The starting design is an antibody Fv that sits across two helical stretches of a bacterial 4-oxalocrotonate tautomerase and reaches an arginine-rich patch beside them. All the structures and binding effects here are computed, and none has been measured.

Target sequence: MPTYTVRTSTGRLGPDARASLAHAITSAHTVATGAPGFFAQVVFEEVDTDRHFVGGTPIADELVFVHGQIRAGRTPEQKVALLDALSGVVREVLGVPRRTVWVYLVDLPPADMIEYGYVLPAAGEEAEWLASLDDDTRSYLAPD

Starting design: VH: QITLKESGPTLVKPTQTLTLTCTFSGFSIDTSIHSYSWIRQPPGKALEWLASIFLDDKKYYNPSLKSRLTVTKDTSKNQVVLTMTNMDPVDTATYYCARSHQLRFEYWGQGTLVTVSS VL: DIQMTQSPSSLSTSVGDRVTITCRASQDINDELAWYQQKPGKAPKLLIYDNDNLFSGVASRFSGSGSGTDFTFTISSLQPEDVATYFCQQTFNNLPTFGQGTKLEIK

Structure prediction before any mutation:
């Protein structure tokens, strides 16, 4: 149930690269957090290089920014593992230098999040939450 | 438990093609975020990285050997395969497969000694 | 190609001593360095990644320090089971390279 927004320069990623990266980011989240039965949303954004600045100057390097909005309740150790996994899969899939990959994680209280029309569960309460949904929504989220 | 097992010929003649297989147990290479690598070590010498295959079939090869190397994944068999052409006695080494994350080689097979001689 | 140069090539010291091994990269690799231990007839074992992070299950007497081009591996108090060859490896790019190794022995 996290949302990862991936920002790159306009035209940097083709459709195959986006699909690969979306899959890799989803896998990284699942491995690092252990969260069962939920899907990570991955959204791609593009920005022209003349609209992107670092240190007051236009970017010189290709930058990849991953902004992860995740449910609060992860331990510091889990967040370190998640940062490592996310940065790793981006570097490996795209073949880019470490310095060009930026990853921010933002904790959101689950009570402040609505997905598919429902307020989200706390970490570890996913099974009870899924069982409490209407049948159509439950089947959509976890199509056994 | 996670295990890696190298298999293939232990004796190869000069000019022949070497094919080595790494078989993984305890996890699926299809659903893993890890990458898979081949590293060799001539007797008494340093480790030399040969090739890596990443998620979504992205591949990297040691530049000095690139023309001789091919690495592939067979997810249906849970295997990674290395092919090295035109073998020479200087290629005699122990060949390792490894599972890695960001090219940190976290789990290694036991290795297989490949001898190249006439 | 990023070359990794280790020093010394061999080292002999006593149980309980502090051991220091250095690794130099031919270019700035930030902190993207790993250290491995290899015992005779065995595969290498990862000890440290990203210069100063211990891999899971590795004893706290092992540590790494440095950045850029100059790195140091330290065993704070040598144990008999630490007799091995130690290798550094850069992970800065997707073309990893290893140092030539340092053979560690007990006097």
């Amino acid at each position: 149930m996290p949302t990862y927004t991936v920002r790159t320069s306009t035209g940097r990623l083709g459709p195959d690269a986006r699909a690969s990266l979306a899959h890799a980011i989803t896998s990284a989240h699942t491995v690092a957090t252990g969260a069962p039965g939920f899907f990570a949303q991955v959204v791609f954004e593009e920005v022209d290089t003349d609209r992107h600045f670092v240190g007051g100057t236009p970017i010189a390097d290709e930058l990849v920014f991953v902004h992860g909005q995740i449910r609060a309740g992860r331990t510091p150790e889990q967040k370190v593992a998640l940062l490592d996994a996310l940065s790793g899969v981006v570097r490996e899939v795209l073949g880019v230098p470490r310095r060009t990959v930026w990853v921010y994680l933002v904790d959101l209280p689950p009570a402040d999040m609505i997905e598919y029309g429902y307020v989200l569960p706390a970490a570890g309460e996913e099974a009870e939450w899924l069982a409490s949904l209407d049948d159509d929504t439950r089947s959509y989220l976890a199509p056994d | 438990q996670i295990t890696l097992k190298e298999s293939g010929p232990t004796l190869v003649k000069p000019t022949q093609t070497l094919t080595l297989t790494c078989t993984f147990s305890g996890f699926s290479i299809d659903t893993s975020i890890h990458s898979y690598s081949w590293i060799r070590q001539p007797p008494g010498k340093a480790l030399e990285w040969l090739a890596s295959i990443f998620l979504d079939d992205k591949k990297y090869y040691n530049p000095s050997l690139k023309s001789r190397l091919t690495v592939t994944k067979d997810t249906s068999k849970n295997q990674v395969v290395l092919t090295m052409t035109n073998m020479d006695p200087v290629d005699t080494a122990t060949y390792y497969c490894a599972r890695s994350h960001q090219l940190r080689f976290e789990y290694w097979g036991q290795g297989t000694l490949v001898t190249v001689s006439s | 190609d990023i070359q990794m140069t280790q020093s010394p090539s061999s080292l002999s010291t006593s149980v309980g001593d502090r051991v220091t091994i250095t690794c130099r990269a031919s270019q700035d690799i930030n902190d993207e360095l790993a250290w491995y231990q290899q015992k005779p007839g065995k595969a290498p074992k990862l000890l440290i990644y990203d210069n100063d992070n211990l891999f899971s299950g590795v004893a706290s007497r092992f540590s790494g320090s440095g950045s850029g081009t100059d790195f140091t591996f330290t065993i704070s108090s040598l144990q008999p089971e630490d007799v091995a060859t130690y290798f550094c490896q850069q992970t800065f790019n997707n073309l990893p390279t290893f140092g030539q190794g340092t053979k560690l022995e007990i006097k």

Binder residues are marked HC (heavy chain) or LC (light chain) and numbered sequentially along each chain, without an antibody numbering scheme. Unmarked residues belong to the target.

HC I33, HC F54 and HC L55 lie against the helices, while CDR-H3 makes polar contacts around D84. LC D31 and LC E32 form salt bridges with R98 and R91, respectively. Each step mutates the reference, meaning the best design so far, and is compared with it.

## Step 1: HC 102

HC Q102->N is predicted to be tolerated, with no gain, so the reference stays. Glutamine hydrogen-bonds to D84 and R91 and rests on G88. The shorter asparagine keeps only the main-chain hydrogen bond to E92, which suggests that those particular side-chain contacts are dispensable.

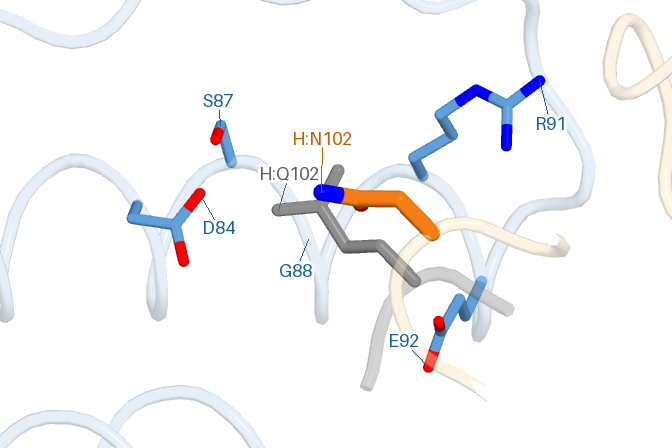
HC Q102->N near D84, G88, R91 and E92, with the old side chain gray, the new one orange and target residues blue. Throughout, dashed lines are the polar contacts of just the one model drawn; the text follows the consensus of the predictions, so the two can differ.

## Step 2: LC 91

LC T91->V is predicted to weaken binding and is dropped. Threonine bonds to R91 through its backbone, which valine could also do. The variant cannot be placed reliably on the target, so the contacts do not show why trading a hydroxyl for a methyl matters.

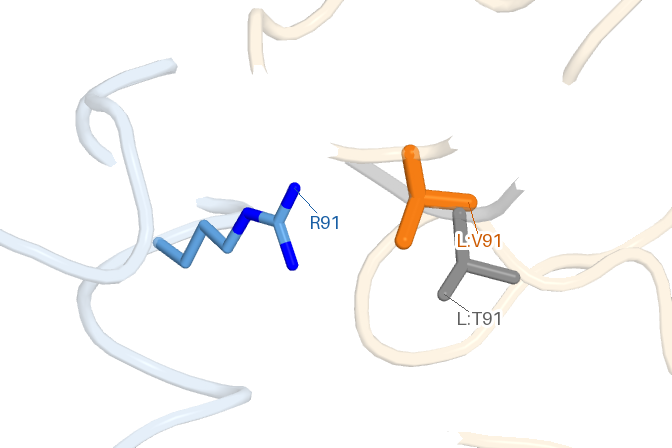
LC T91->V beside target R91.

## Step 3: HC 102

HC Q102->L gives a poorer predicted binder, and glutamine stays. No dependable bound structure emerges. Since asparagine is tolerated without the bonds to D84 and R91, the likely problem is putting a nonpolar group between those charged residues.

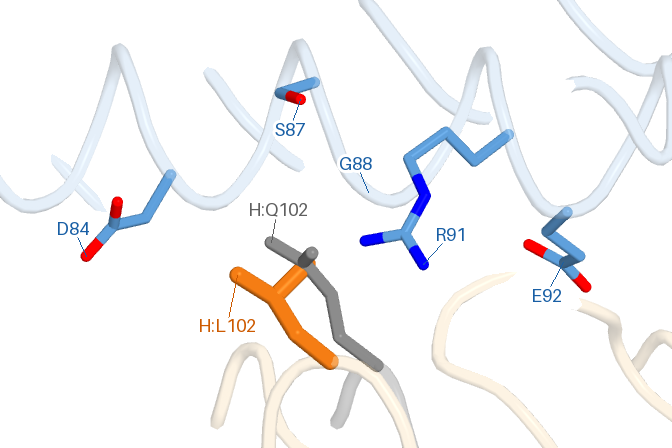
HC Q102->L with D84, S87, G88, R91 and E92.

## Step 4: LC 30

LC N30->D is predicted to strengthen binding greatly and becomes the reference. Asparagine has no consistent partner, whereas aspartate lies against R99 and forms a salt bridge with it.

That charge pairing probably helps, but it may not be the whole explanation, because the heavy chain's contacts also shift. HC S35 gains a hydrogen bond to E92, and HC F54 meets V89 and V93. Meanwhile HC D56 leaves S20, and HC Q102 loses its backbone bond to E92.

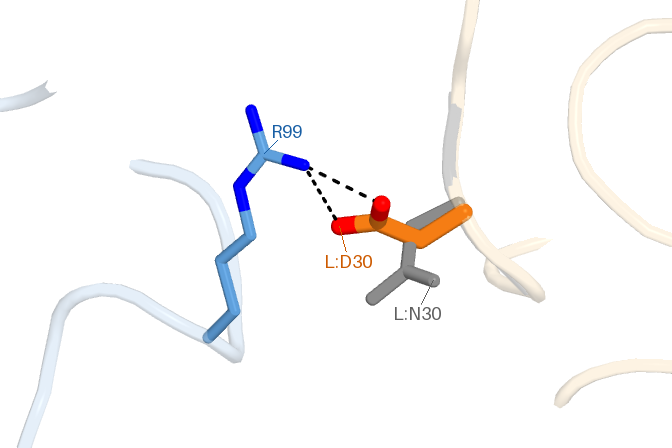
LC N30->D beside R99, with the old binder laid onto the new pose.

## Step 5: HC 103

HC L103->F is predicted to be severely damaging and is not kept. Leucine rests on R91 in this reference. The larger, more rigid ring may not fit as the interface is currently arranged, but the variant's placement is too uncertain to tell.

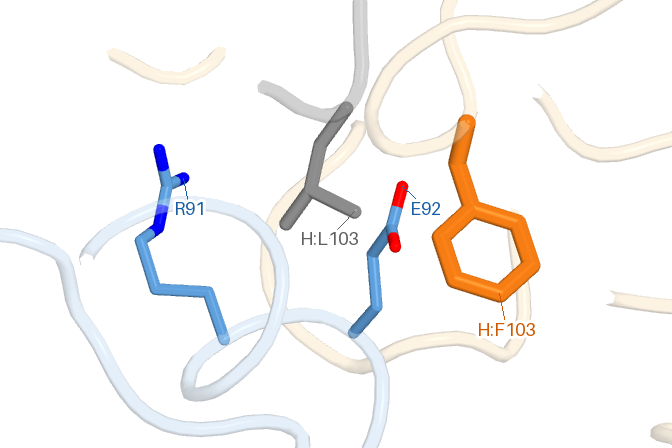
HC L103->F near R91 and E92.

## Step 6: HC 56 and 101

HC D56->V/HC H101->W is predicted to be advantageous, and both mutations carry forward. Valine gives up aspartate's hydrogen bond to H23 but lies across S20, H23 and A24. Tryptophan keeps the bond that histidine makes to D84 and spreads its ring over D84, A85, G88, V89 and E92.

Small residues such as alanine and glycine leave room on a helix for a broad ring, so better surface coverage is a plausible explanation. The paired result cannot assign the gain to either mutation.

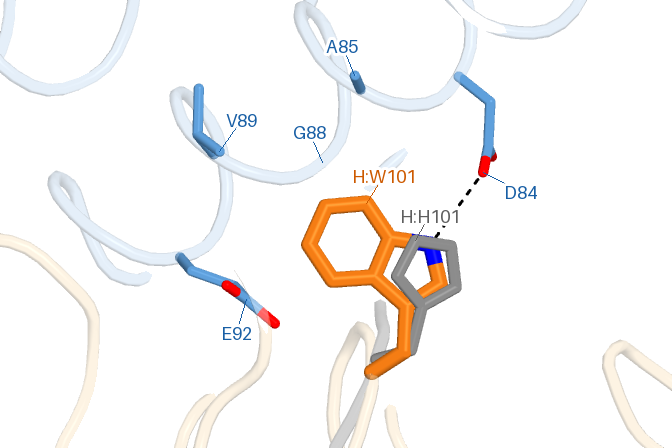
HC H101->W with D84, A85, G88, V89 and E92.

## Step 7: HC 55 and 101

With HC L55->T/HC W101->L, predicted binding weakens and the reference holds. HC L55 covers A24 and S27, while threonine only grazes A24. Leucine at HC 101 hardly reaches D84 and loses tryptophan's hydrogen bond and broad packing. Either loss could be responsible.

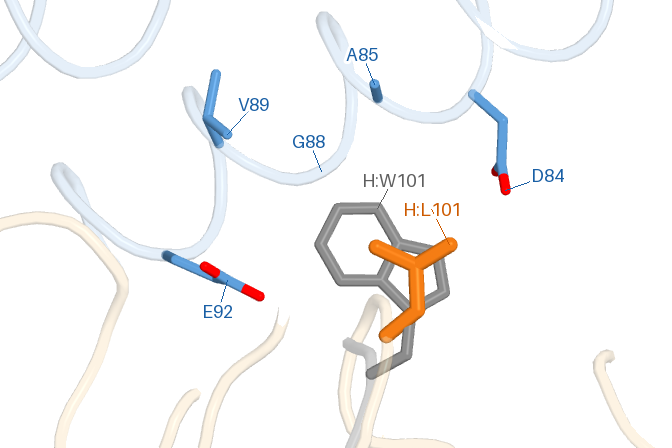
HC W101->L with D84, A85, G88, V89 and E92.

## Step 8: LC 32

LC E32->Y makes a far poorer predicted binder and is discarded. Tyrosine still leans on R98 and hydrogen-bonds to the backbone of R99 instead of R98, but the salt bridge to R91 disappears. Among these arginines, a neutral ring appears to be no substitute for a carboxylate.

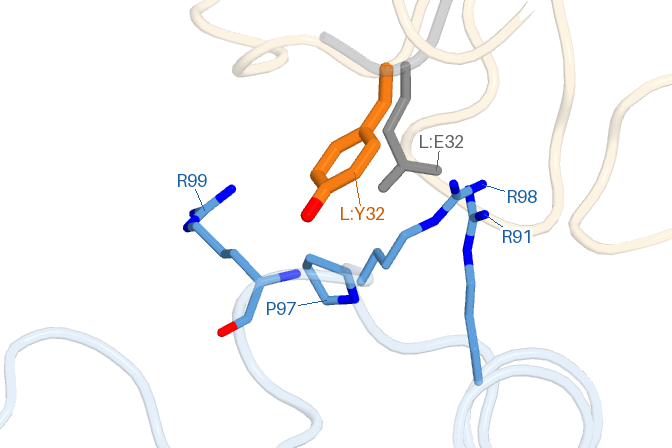
LC E32->Y among R91, P97, R98 and R99.

## Step 9: HC 102 and LC 94

HC Q102->R/LC N94->A is predicted to be damaging, so neither is kept. Arginine gains a salt bridge to D84 and a hydrogen bond to S87, but loses the bond to R91, and HC W101 loses its bond to D84. At LC 94, a bond to the E92 backbone gives way to a main-chain bond with G95. A positive charge near R91 may be costly, though these mixed changes do not settle the cause.

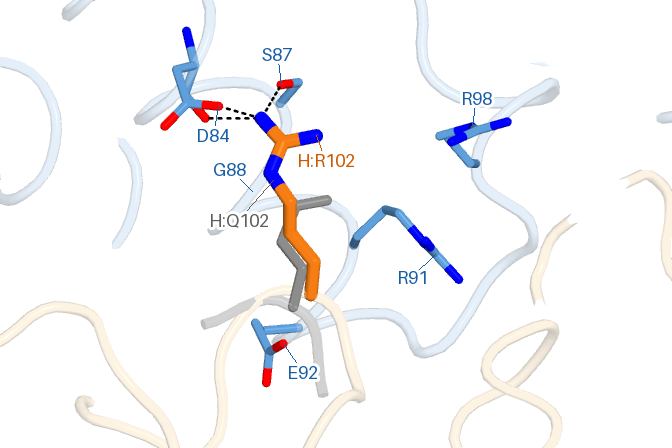
HC Q102->R near D84, S87, G88 and R91.

## Step 10: LC 91 and 92

LC T91->E/LC F92->K is predicted to weaken binding and is set aside. Glutamate preserves threonine's backbone bond to R91. Lysine loses phenylalanine's own backbone bond to R91 and its packing against P97 and R99, and it brings a positive charge close to R99. Repulsion is a reasonable suspect, but LC 91 is also sensitive to mutation on its own, as in step 2.

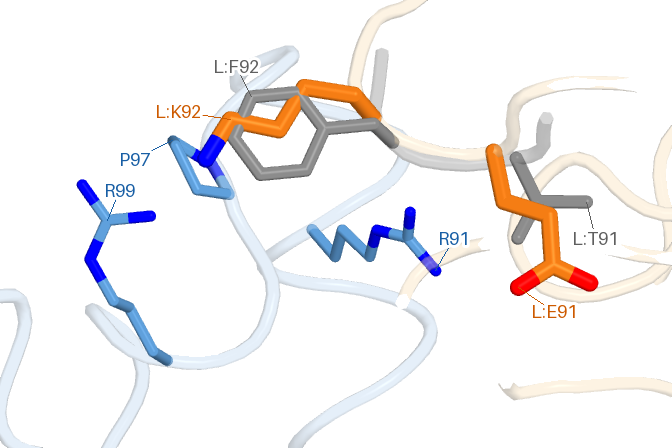
LC T91->E/LC F92->K beside R91, P97 and R99.

## Step 11: HC 55 and LC 30

HC L55->F/LC D30->G leaves predicted binding about level, and the reference is unchanged. Phenylalanine retains A24 and S27 and also reaches V89, while glycine gives up the R99 salt bridge. Added packing may offset the lost charge pair, or that bridge may matter less here than step 4 suggests.

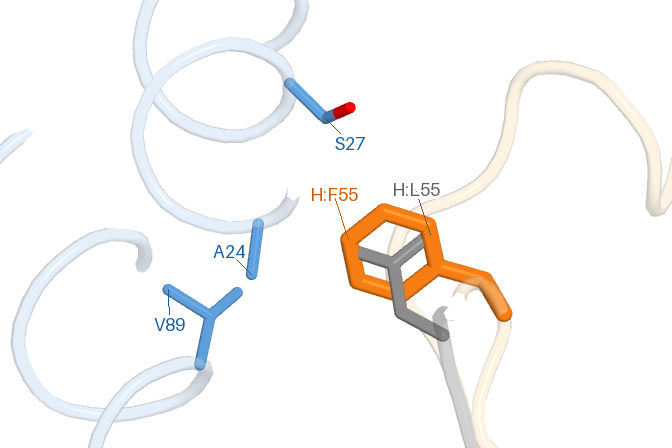
HC L55->F with A24, S27 and V89.

## Step 12: HC 102

HC Q102->H is predicted to be neutral and is not adopted. Histidine loses the bond to R91 but still hydrogen-bonds to D84 and sits against S87 and G88. Taken with the earlier variants, this suggests that the position accepts polar, largely uncharged side chains of several shapes.

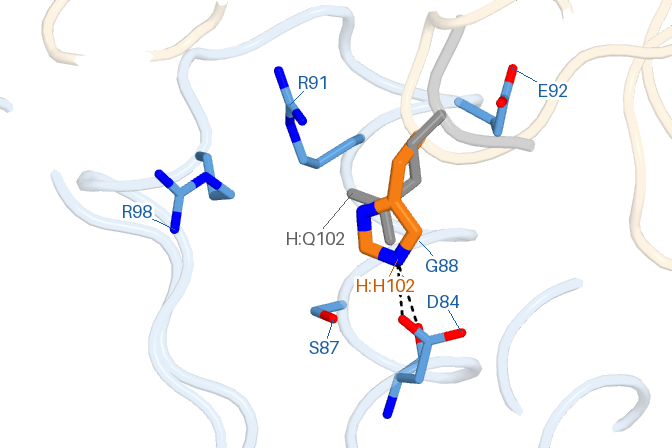
HC Q102->H near D84, S87, G88 and R91.

## Step 13: LC 31 and 94

LC D31->T/LC N94->A is predicted to be tolerated, without displacing the reference. The salt bridge to R98 and the bond to the E92 backbone both go, leaving only glancing contacts with R98 and G95. HC Y60 may compensate through new bonds to the backbones of E92 and G95. Tolerance of alanine here points tentatively to arginine as the trouble in step 9.

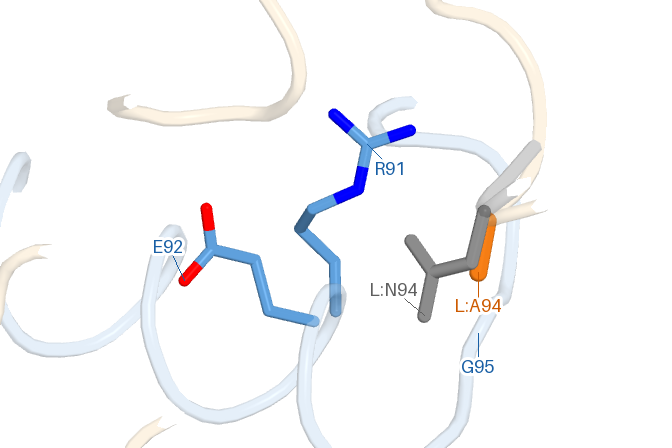
LC N94->A near R91, E92 and G95.

## Step 14: HC 33

HC I33->N yields a poorer predicted binder, so isoleucine stays. It spans both helices, touching S27, V31, A85 and V89. Asparagine hydrogen-bonds to S27 and still meets V89, but loses V31 and A85. This mostly nonpolar patch seems better served by a branched hydrocarbon.

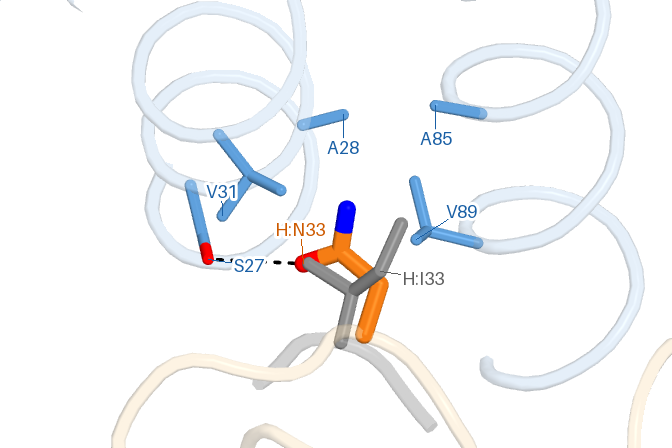
HC I33->N with S27, A28, V31, A85 and V89.

## Step 15: HC 103

HC L103->F is predicted to strengthen binding and is kept. Leucine now only brushes E92, whereas phenylalanine lies against R91, E92 and G95, plausibly filling spare room. HC Y60 also gains bonds to the backbones of E92 and G95, while LC N94 loses its bond to E92.

The same mutation is predicted to be severely damaging in step 5. The two backgrounds differ only by HC D56->V/HC H101->W, so that pair apparently changes how the ring is accommodated.

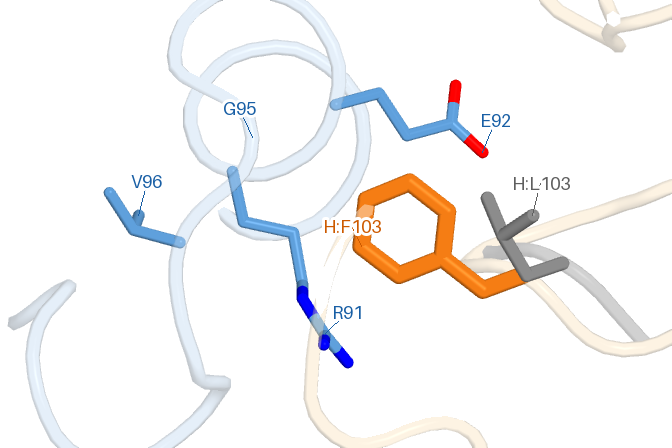
HC L103->F with R91, E92, G95 and V96.

## The overall result

The best design carries LC N30->D/HC D56->V/HC H101->W/HC L103->F. It is a far better predicted binder than the start, and its interface is modelled with confidence.

Final design: VH: QITLKESGPTLVKPTQTLTLTCTFSGFSIDTSIHSYSWIRQPPGKALEWLASIFLVDKKYYNPSLKSRLTVTKDTSKNQVVLTMTNMDPVDTATYYCARSWQFRFEYWGQGTLVTVSS VL: DIQMTQSPSSLSTSVGDRVTITCRASQDIDDELAWYQQKPGKAPKLLIYDNDNLFSGVASRFSGSGSGTDFTFTISSLQPEDVATYFCQQTFNNLPTFGQGTKLEIK

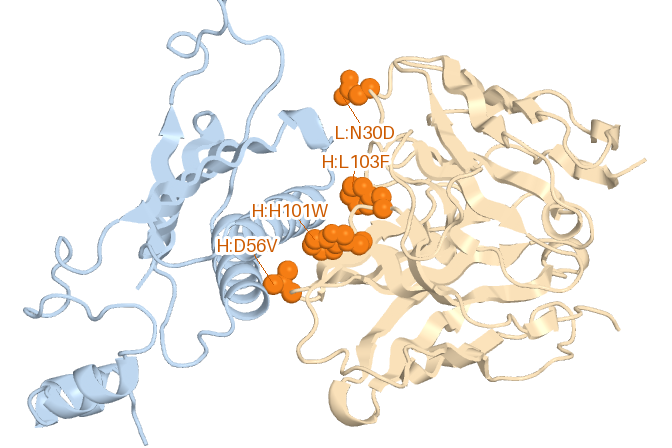
The whole final complex, with the target pale blue, the binder pale orange and side chains that differ from the start as orange spheres.

The predictions favor a binder that covers the helices with nonpolar side chains and meets the arginines with acids. On the helices, that means a branched hydrophobe at HC 33, supported by nonpolar residues at HC 55 and HC 56, and a large ring at HC 101 that can also hydrogen-bond to D84. HC 102 does best with a neutral polar residue, and phenylalanine suits HC 103 in the background containing HC V56 and HC W101.

Facing R91, R98 and R99, the predictions favor glutamate at LC 32 and aspartate at LC 30, with LC T91 and LC F92 retained. The acid at LC 31 looks more negotiable. They argue against positive charges near those arginines, a neutral ring at LC 32, leucine at HC 102, and smaller or more polar replacements for the side chains covering the helices.